# Antibody mutations against N-(5'-phosphoribosyl)anthranilate isomerase

Target, N-(5'-phosphoribosyl)anthranilate isomerase from Rhodobacterales: MQTLPHPDQARRWLEQIFATRAVQRGAVVRRSIAWVDREVGKERFLTEMRRRNFHVIETADQFVVVCHNGPIRLLF

Starting antibody Fv, with VH and VL each numbered sequentially: VH: EVQLVESGGALVQPGRSLRLSCAASGFTFSKYFMHWVRQAPGKGLEWVSGIEKNGNGAGYADSVKGRFTISRDNAKNSLYLQVNSLRAEDTALYYCVKLPVPSKGSDDEENLISYWGQGTLVTVSS VL: DIVMTQFPLSLPVTPGEPASISCRSSQSVVDDEGYNDLDWYLQKPGQSPQLLIYLASNRASGVPDRFSGSGSGTDFTLKISRVEAEDVGVYYCMQSNLAPTFGQGTRLEIK

Predicted complex (target, then binder):
Amino acid sequence: MQTLPHPDQARRWLEQIFATRAVQRGAVVRRSIAWVDREVGKERFLTEMRRRNFHVIETADQFVVVCHNGPIRLLF
Amino acid sequence: EVQLVESGGALVQPGRSLRLSCAASGFTFSKYFMHWVRQAPGKGLEWVSGIEKNGNGAGYADSVKGRFTISRDNAKNSLYLQVNSLRAEDTALYYCVKLPVPSKGSDDEENLISYWGQGTLVTVSS
Amino acid sequence: DIVMTQFPLSLPVTPGEPASISCRSSQSVVDDEGYNDLDWYLQKPGQSPQLLIYLASNRASGVPDRFSGSGSGTDFTLKISRVEAEDVGVYYCMQSNLAPTFGQGTRLEIK
């Protein structure tokens, strides 16, 4: 069981991700699940994505974040 | 014609607060992240803060974190910066800015353009 | 935070001669989509900054073709093939892969 990251470090990381140009464009970004668990914490990460109305897909080893609230459709 | 018009800059004593405003027109304001960039007299450019399209997320430079709060009102095409606990080092011309957001895909011409206002001057002096 | 370092900081140039400005970042400015998130701005005397180059190498609308940008990752260059009097001002590189940061500026002057 991993310990939760220090709150100041997690907050800085979340602020950095929201400043990236890809997020500003409403693009698709990928983040390692292991890295997110270590540096941010899964629950905090998902809470912030939900607050921004982003879509998040969990894969085997990555979160795929769709940085907009427009419709998405899983085709298969 | 695109305009970004900043206001609210003043001469104030350390520890005081100001509210900076930016009125936007001539482009689709609600489509873009908006930013504040400042320039101390005779110095370079420093990014201060940015805010998401819907106002739900914001970022701040370490030098202003905890003292400044960025906000927007898309119905009024307006951007704001609440600047609290002002220090001498906050003395600067504050610009309202839309940065370019190009991609490899098809882009609206508006996406590729950067808009800057003329700035509003904040002077913090004893 | 990504630190942007420009060289030189002062650039006197004879009219008609080429000029070159370097920008180095403390870490890669390549984003998740593979773009070099590196822009160049010119601030002419008494004016607000204006965009010259976006994504390392693309000229903004209305920018003369004597301006060109190149580089990738951490090392970038702005070139002016033939400097004109109207090119005087301070040139800034800016990255936006993370929270935006600017270089210190390069003051281009006619000597």
């Amino acid at each position: 069981m991993q310990t939760l990251p220090h709150p100041d470090q997690a907050r800085r990381w979340l602020e950095q991700i929201f400043a990236t140009r890809a997020v500003q464009r409403g693009a698709v970004v990928r983040r390692s699940i292991a890295w997110v668990d270590r540096e941010v914490g899964k629950e905090r990460f998902l809470t912030e994505m939900r607050r921004r109305n982003f879509h998040v897909i969990e894969t085997a080893d990555q979160f795929v974040v769709v940085c907009h609230n427009g419709p998405i459709r899983l085709l298969f | 014609e695109v305009q970004l018009v900043e206001s609210g800059g003043a001469l104030v004593q350390p520890g005081r607060s100001l509210r900076l405003s930016c009125a936007a027109s001539g482009f689709t304001f609600s489509k873009y992240f908006m930013h504040w960039v400042r320039q101390a007299p005779g110095k370079g450019l420093e990014w201060v803060s940015g805010i998401e399209k819907n106002g739900n997320g914001a970022g701040y430079a370490d030098s202003v974190k905890g003292r400044f709060t960025i906000s927007r009102d898309n119905a009024k095409n307006s951007l704001y910066l609440q600047v609290n606990s002002l220090r001498a080092e906050d003395t600067a011309l504050y610009y309202c800015v839309k940065l370019p957001v190009p991609s490899k895909g098809s882009d609206d011409e508006e996406n590729l353009i950067s808009y800057w206002g003329q700035g509003t001057l904040v002077t913090v002096s004893s | 935070d990504i630190v942007m370092t420009q060289f030189p900081l002062s650039l006197p140039v004879t009219p008609g001669e080429p000029a070159s400005i370097s920008c180095r970042s403390s870490q890669s400015v390549v984003d998740d989509e593979g773009y070099n998130d590196l822009d160049w701005y010119l601030q002419k005397p008494g004016q607000s900054p204006q965009l010259l180059i976006y994504l390392a190498s693309n000229r903004a609308s209305g920018v003369p073709d004597r301006f060109s940008g190149s580089g990738s990752g951490t090392d970038f260059t702005l070139k002016i093939s033939r400097v004109e009097a109207e090119d005087v001002g301070v040139y800034y590189c800016m990255q936006s892969n993370l929270a935006p940061t600017f270089g210190q500026g390069t003051r281009l002057e006619i000597k």

All complexes here are modelled, and the binding outcomes drawn from them are predictions rather than measurements.

## CDR-H2, CDR-H3 and CDR-L3

Is the target predicted to be bound less tightly after VH N56D + VL N97Y?

Result: No, about equally tightly, so the starting design remains the template, the design each variant is built on and compared with. In CDR-H2, VH Asn56 makes backbone hydrogen bonds to target Arg51 and Arg52. Aspartate keeps the bond to Arg51 and rests against Arg52, without forming a salt bridge. VL Tyr97, like the asparagine it replaces, only grazes target Thr20 and Arg21.

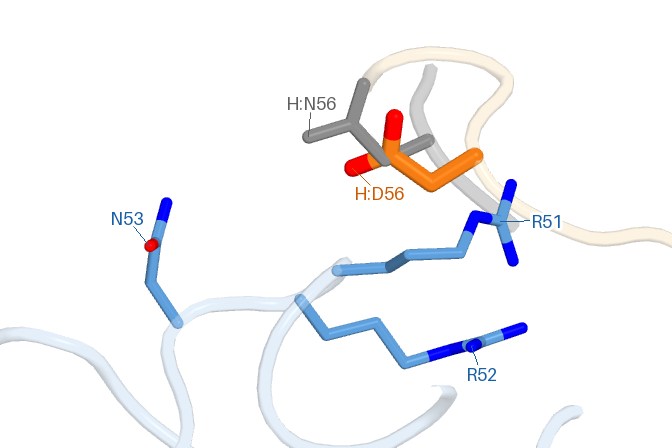
VH N56D near target Arg51, Arg52 and Asn53, with the old side chain gray, the new one orange and target residues blue. Only one of the repeated predictions is pictured each time, with dashes for its possible hydrogen bonds; the text goes by what most predictions agree on, which may be fewer bonds.

Does VH V101I + P102L cost any predicted binding?

Result: Yes, binding is lost. In the template's CDR-H3, Val101 brushes target Gln24 and Arg25, and the Pro102 backbone hydrogen-bonds to Arg25. The variant cannot be placed reliably on the target. Removing proline may loosen the loop, though either mutation could be responsible.

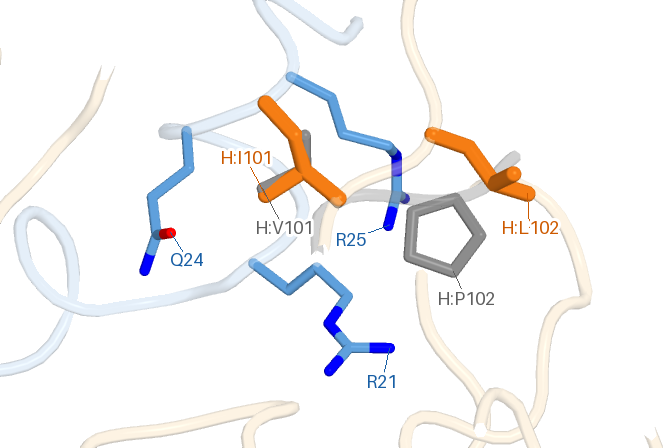
VH V101I + P102L with target Arg21, Gln24 and Arg25.

What does VH G57K + S103N do to predicted affinity?

Result: It lowers it. VH Gly57 lies at the edge of target Arg51 and Arg52, and VH Ser103 just reaches target Arg25. The variant's position is uncertain, but a positive lysine beside arginines is a plausible liability.

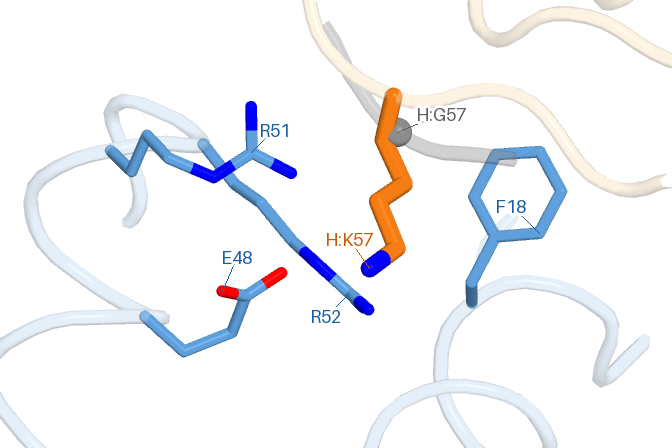
VH G57K with target Phe18, Glu48, Arg51 and Arg52.

Does VL N97L make a better, worse or equivalent binder in the model?

Result: A worse binder. This CDR-L3 asparagine has only glancing contact with target Thr20 and Arg21, yet leucine leaves no dependable binding arrangement. The contacts do not explain why, and size alone is an unlikely cause, since tyrosine was tolerated alongside VH N56D.

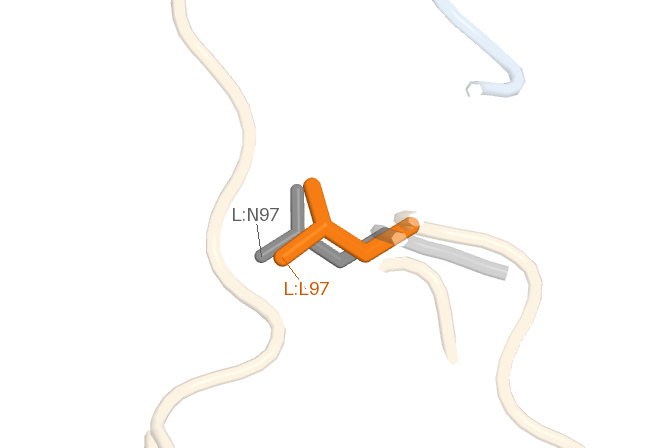
VL N97L, with no target residue close enough to draw.

## Around target Gln24, Arg25 and Arg52

Is VH Y32F + VL S96N favourable or unfavourable for predicted binding?

Result: Favourable, and this variant becomes the template. In CDR-L3, VL Ser96 hydrogen-bonds to target Arg21, including a link between their backbones. Asparagine keeps that backbone link, lies against Arg21 and hydrogen-bonds to target Gln24, plausibly because its amide reaches farther than serine's hydroxyl. VH position 32 has no lasting target contact as either residue, so Asn96 is the likelier contributor, though this pair cannot establish that.

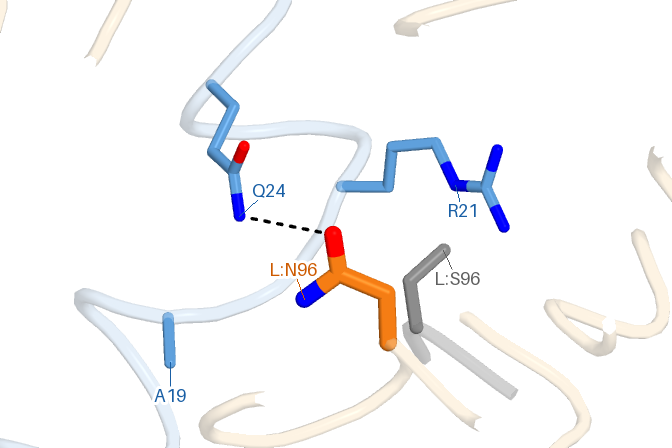
VL S96N with target Ala19, Arg21 and Gln24.

After VH G57I, is the binder expected to attach better than before?

Result: Yes, far better, and the mutation is carried forward. Where glycine only skims target Phe18, Arg51 and Arg52, VH Ile57 makes a backbone hydrogen bond to Arg52. VH Trp47 and Ala58 settle against target Ala19, and VH Asn56 against Arg52. This comes despite losing the Asn56 bond to target Arg51 and the salt bridges from VH Asp62 to target Arg12 and VL Asp37 to target Arg21. Since the new bond uses the backbone, branched isoleucine probably helps by restricting the shape of CDR-H2.

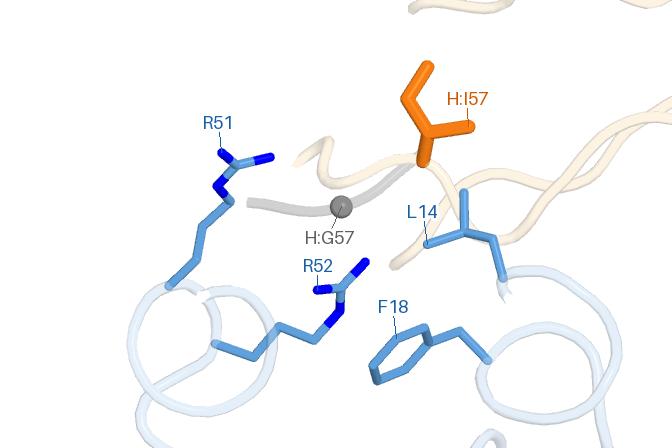
VH G57I with target Leu14, Phe18, Arg51 and Arg52.

Will the modelled grip on the target be looser after VL Y35W?

Result: Yes, looser. In CDR-L1, Tyr35 lies against target Arg25, a good match of aromatic ring and flat, positive side chain. Tryptophan holds no consistent contact, and VH Pro102 loses its backbone bond to Arg25, although VL Asp37 regains its salt bridge to target Arg21. The larger ring system seems a poor fit.

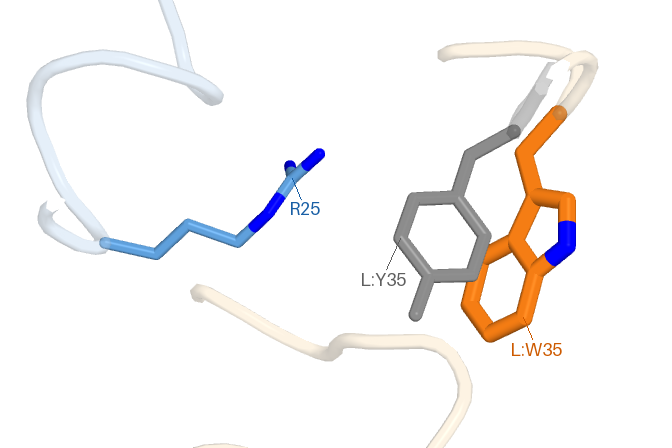
VL Y35W with target Arg25.

Does VH E52M cost anything in predicted binding?

Result: Yes, binding is lost. In CDR-H2, Glu52 touches target Phe18 and Arg52 and forms a salt bridge with the arginine. Methionine keeps the packing and extends it to target Phe54, but has no charge to offer. Extra hydrophobic contact apparently cannot replace the ion pair.

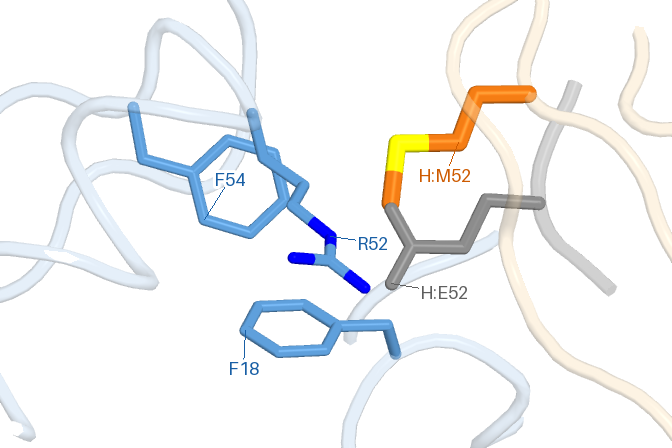
VH E52M with target Phe18, Arg52 and Phe54.

## Along the target's Glu15 to Arg25 stretch

What does VH N56Q + VL A99V do to computed affinity?

Result: Nothing meaningful; it holds steady, and the template is unchanged. VH Gln56 extends asparagine's contact with target Arg52 to Arg51. In CDR-L3, VL Val99 touches target Ala19 as well as alanine's partner, target Glu15, and VH Tyr60 gains a backbone hydrogen bond to Glu15. Both larger side chains seem to fit, but more contact brings no evident benefit.

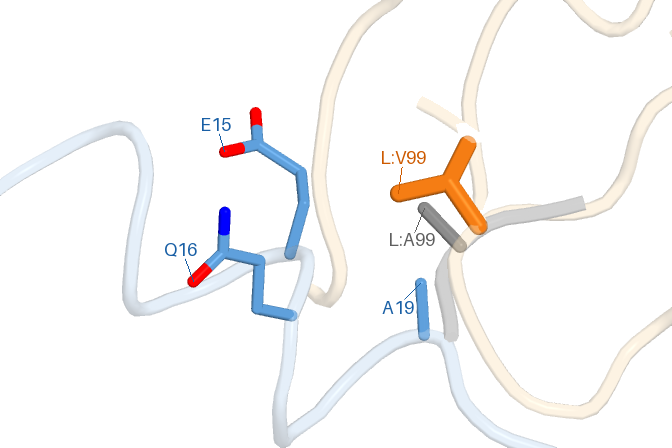
VL A99V with target Glu15, Gln16 and Ala19.

How does VH V101P + VL D31K rate in the model: better, worse or equivalent?

Result: A far worse binder. In the template, VH Val101 rests on target Gln24 and VL Asp31 forms a salt bridge with target Arg25. No trustworthy complex emerges for the variant. Lysine would turn that attraction into repulsion, and proline could distort CDR-H3; their shares cannot be separated.

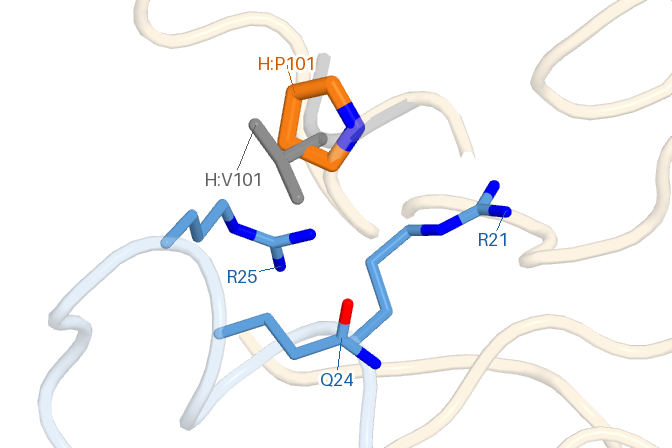
VH V101P, overlaid on the template's pose, with target Arg21, Gln24 and Arg25.

Is VH A58F + VL N96A predicted to be favourable or unfavourable?

Result: Strongly unfavourable. VL Asn96 in the template hydrogen-bonds to target Gln24 and to the backbones of target Ala19 and Arg21, whereas alanine merely touches Arg21. In CDR-H2, VH Ala58 sits against target Phe18 and Ala19, but phenylalanine contacts only Ala19. VH His35 also loses its bond to Gln24, and VH Trp47 leaves Ala19. Missing hydrogen bonds and added bulk may both contribute.

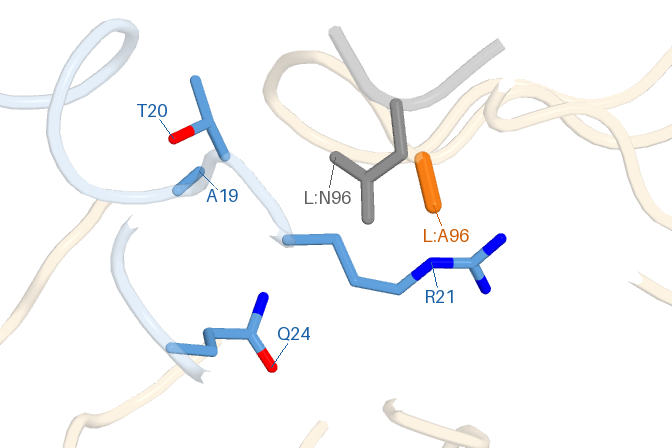
VL N96A with target Ala19, Thr20, Arg21 and Gln24.

Is the binder expected to attach better after VH E52M + VL N96S?

Result: No, much less well. VH Met52 again trades the salt bridge with target Arg52 for contact with target Phe54. VL Ser96 still bonds to target Arg21, but lacks asparagine's links to target Ala19 and Gln24. The drop exceeds that of E52M alone on the same template, which supports a contribution from Asn96 itself.

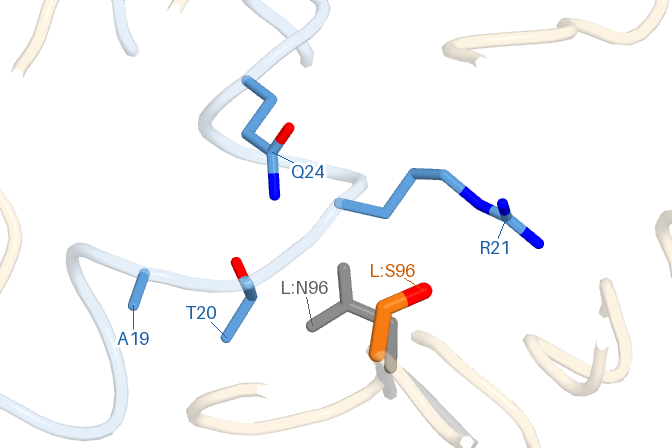
VL N96S with target Ala19, Thr20, Arg21 and Gln24.

## CDR-L1, CDR-L3 and the VH loops

Is the target predicted to be bound less tightly after VL E33D + L98G?

Result: No, more tightly, and this becomes the template. In CDR-L1, the shorter Asp33 preserves glutamate's salt bridge to target Arg25. In CDR-L3, Leu98 leans on target Gln16, while glycine only brushes the Glu15 to Thr20 region. Target Glu15 gains hydrogen bonds from the backbones of VL Ala99 and VH Tyr60, although VH Pro102 loses contact with target Arg21 and Arg25, and VH Glu52 with target Phe18. Removing leucine may let the loop approach the helix more closely, but neither mutation is tested alone.

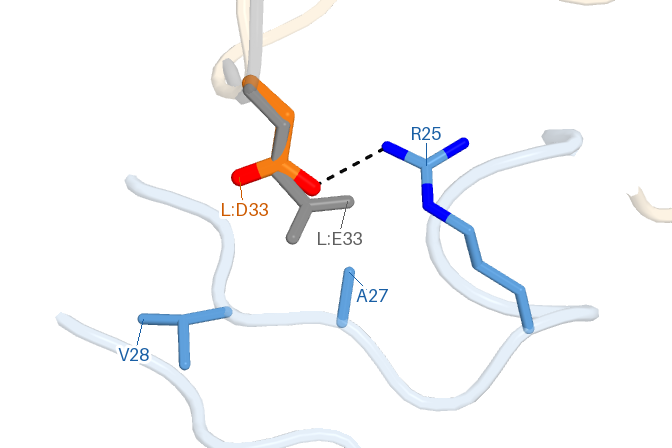
VL E33D with target Arg25, Ala27 and Val28.

Does VH F33N + I57P cost any modelled binding?

Result: Yes, binding is lost. In CDR-H1, Phe33 covers target Val23 and Gln24. Asparagine hydrogen-bonds to Gln24 but gives up Val23, while VH His35 and VL Asn96 lose their own bonds to Gln24. VH Pro57 retains isoleucine's backbone bond to target Arg52. The disturbance around Gln24 makes the missing ring a plausible cause, though proline may share responsibility.

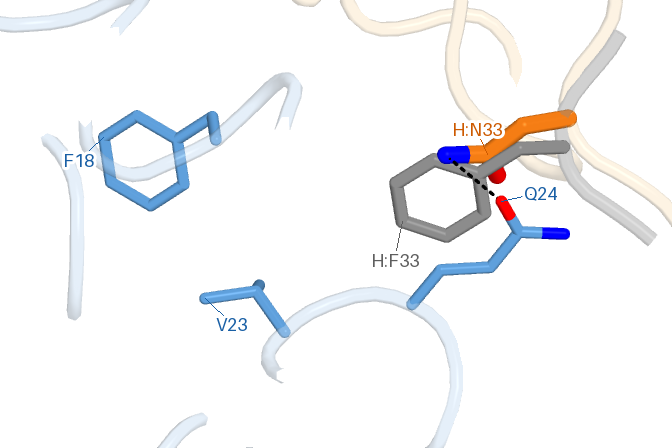
VH F33N with target Phe18, Val23 and Gln24.

What does VL D33M + N96S do to predicted affinity?

Result: It lowers it sharply. Uncharged VL Met33 loses aspartate's salt bridge and only skirts target Arg25, Ala27 and Val28. VL Ser96 holds target Arg21 but again lacks the bonds to target Ala19 and Gln24. VH His35 also releases Gln24, and VH Ile57 releases target Arg52, suggesting that the disruption spreads across the interface.

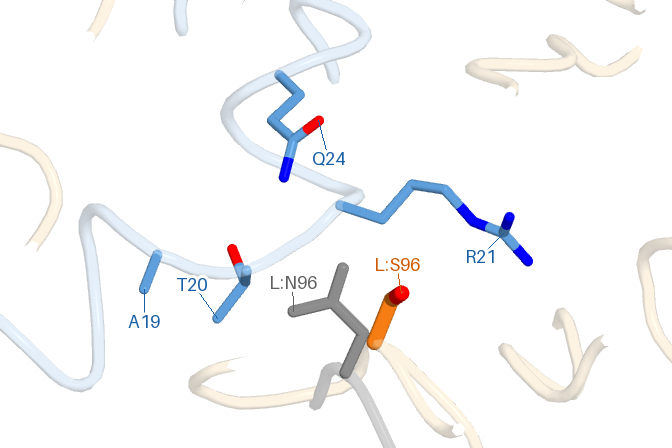
VL N96S with target Ala19, Thr20, Arg21 and Gln24.

Does VH A58M + VL G98Q give a better, worse or equivalent binder in the model?

Result: A worse binder. VH Met58, like phenylalanine earlier, keeps target Ala19 but loses alanine's contact with target Phe18. VL Gln98 restores the contact with target Gln16 that glycine had given up, yet VH Trp47 and Tyr60 both let go of target Glu15. Either longer side chain may hold the binder away from the helix.

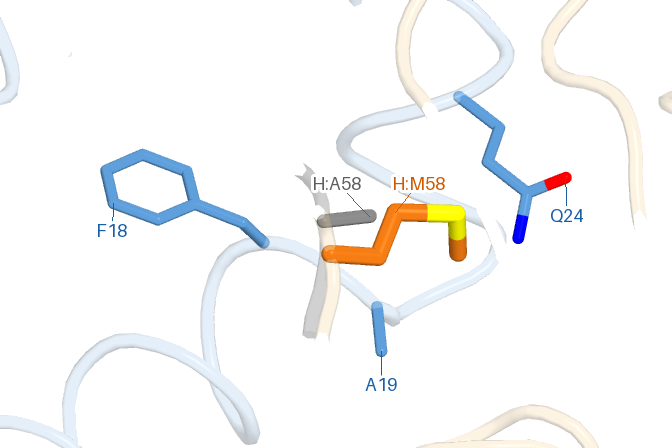
VH A58M with target Phe18, Ala19 and Gln24.

Is VH E52Y + VL D32W favourable or unfavourable for predicted binding?

Result: Very unfavourable. In the template, VH Glu52 pairs with target Arg52. VL Asp32 in CDR-L1 lies against a target strand at Val29 and Arg30, forming a salt bridge with Arg30 and a hydrogen bond to its backbone. The variant has no well-defined placement. Bulky, neutral rings cannot supply those ion pairs, which probably explains the loss.

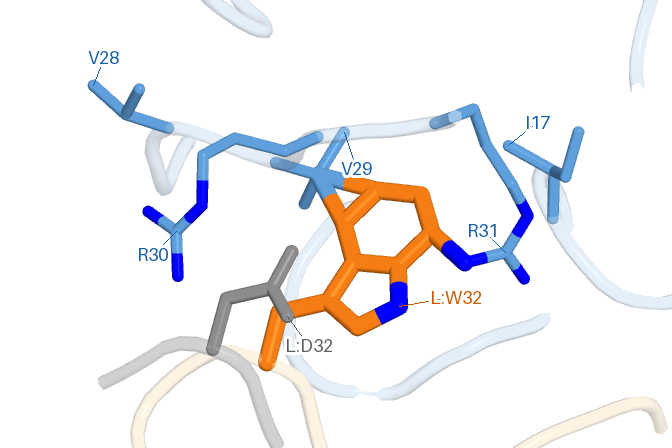
VL D32W with target Ile17, Val28, Val29, Arg30 and Arg31.

## What the target wants from a binder

The best design carries VH Y32F + G57I and VL E33D + S96N + L98G. It has a confidently modelled interface and is predicted to bind far better than the start.

Final sequence: VH: EVQLVESGGALVQPGRSLRLSCAASGFTFSKFFMHWVRQAPGKGLEWVSGIEKNGNIAGYADSVKGRFTISRDNAKNSLYLQVNSLRAEDTALYYCVKLPVPSKGSDDEENLISYWGQGTLVTVSS VL: DIVMTQFPLSLPVTPGEPASISCRSSQSVVDDDGYNDLDWYLQKPGQSPQLLIYLASNRASGVPDRFSGSGSGTDFTLKISRVEAEDVGVYYCMQNNGAPTFGQGTRLEIK

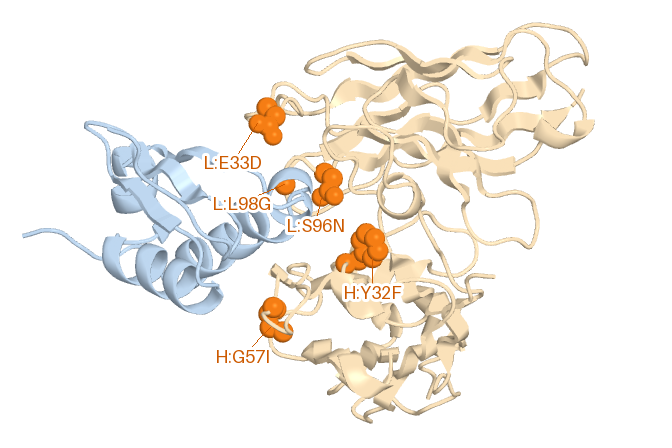
The whole final complex, with the target pale blue, the binder pale orange and side chains that differ from the start as orange spheres.

The predictions favor acidic side chains facing the target's arginines: VH Glu52 for Arg52, VL Asp31 and Asp33 for Arg25, VL Asp32 for Arg30 and VL Asp39 for Arg21. Every variant that removes one of these charges fares worse, although only VH E52M is tested alone.

At the centre, they favor asparagine at VL 96, whose hydrogen bonds span target Ala19, Arg21 and Gln24, supported by VH His35 at Gln24. Aromatic contact comes from VH Phe33 over target Val23 and Gln24, and from VL Tyr35 against target Arg25. Isoleucine at VH 57 gives the clearest single gain, probably by shaping its loop. Small residues, VH Ala58 and VL Gly98, appear to suit the close approach to the target helix bearing Glu15 and Ala19.

The predictions argue against lysine near the target's arginines, bulk at VH 58, tryptophan at VL 35, leucine at VL 97 and changes to VH Val101 and Pro102, though several of these are seen only in pairs. They give no reason to enlarge a side chain merely to touch more of the target.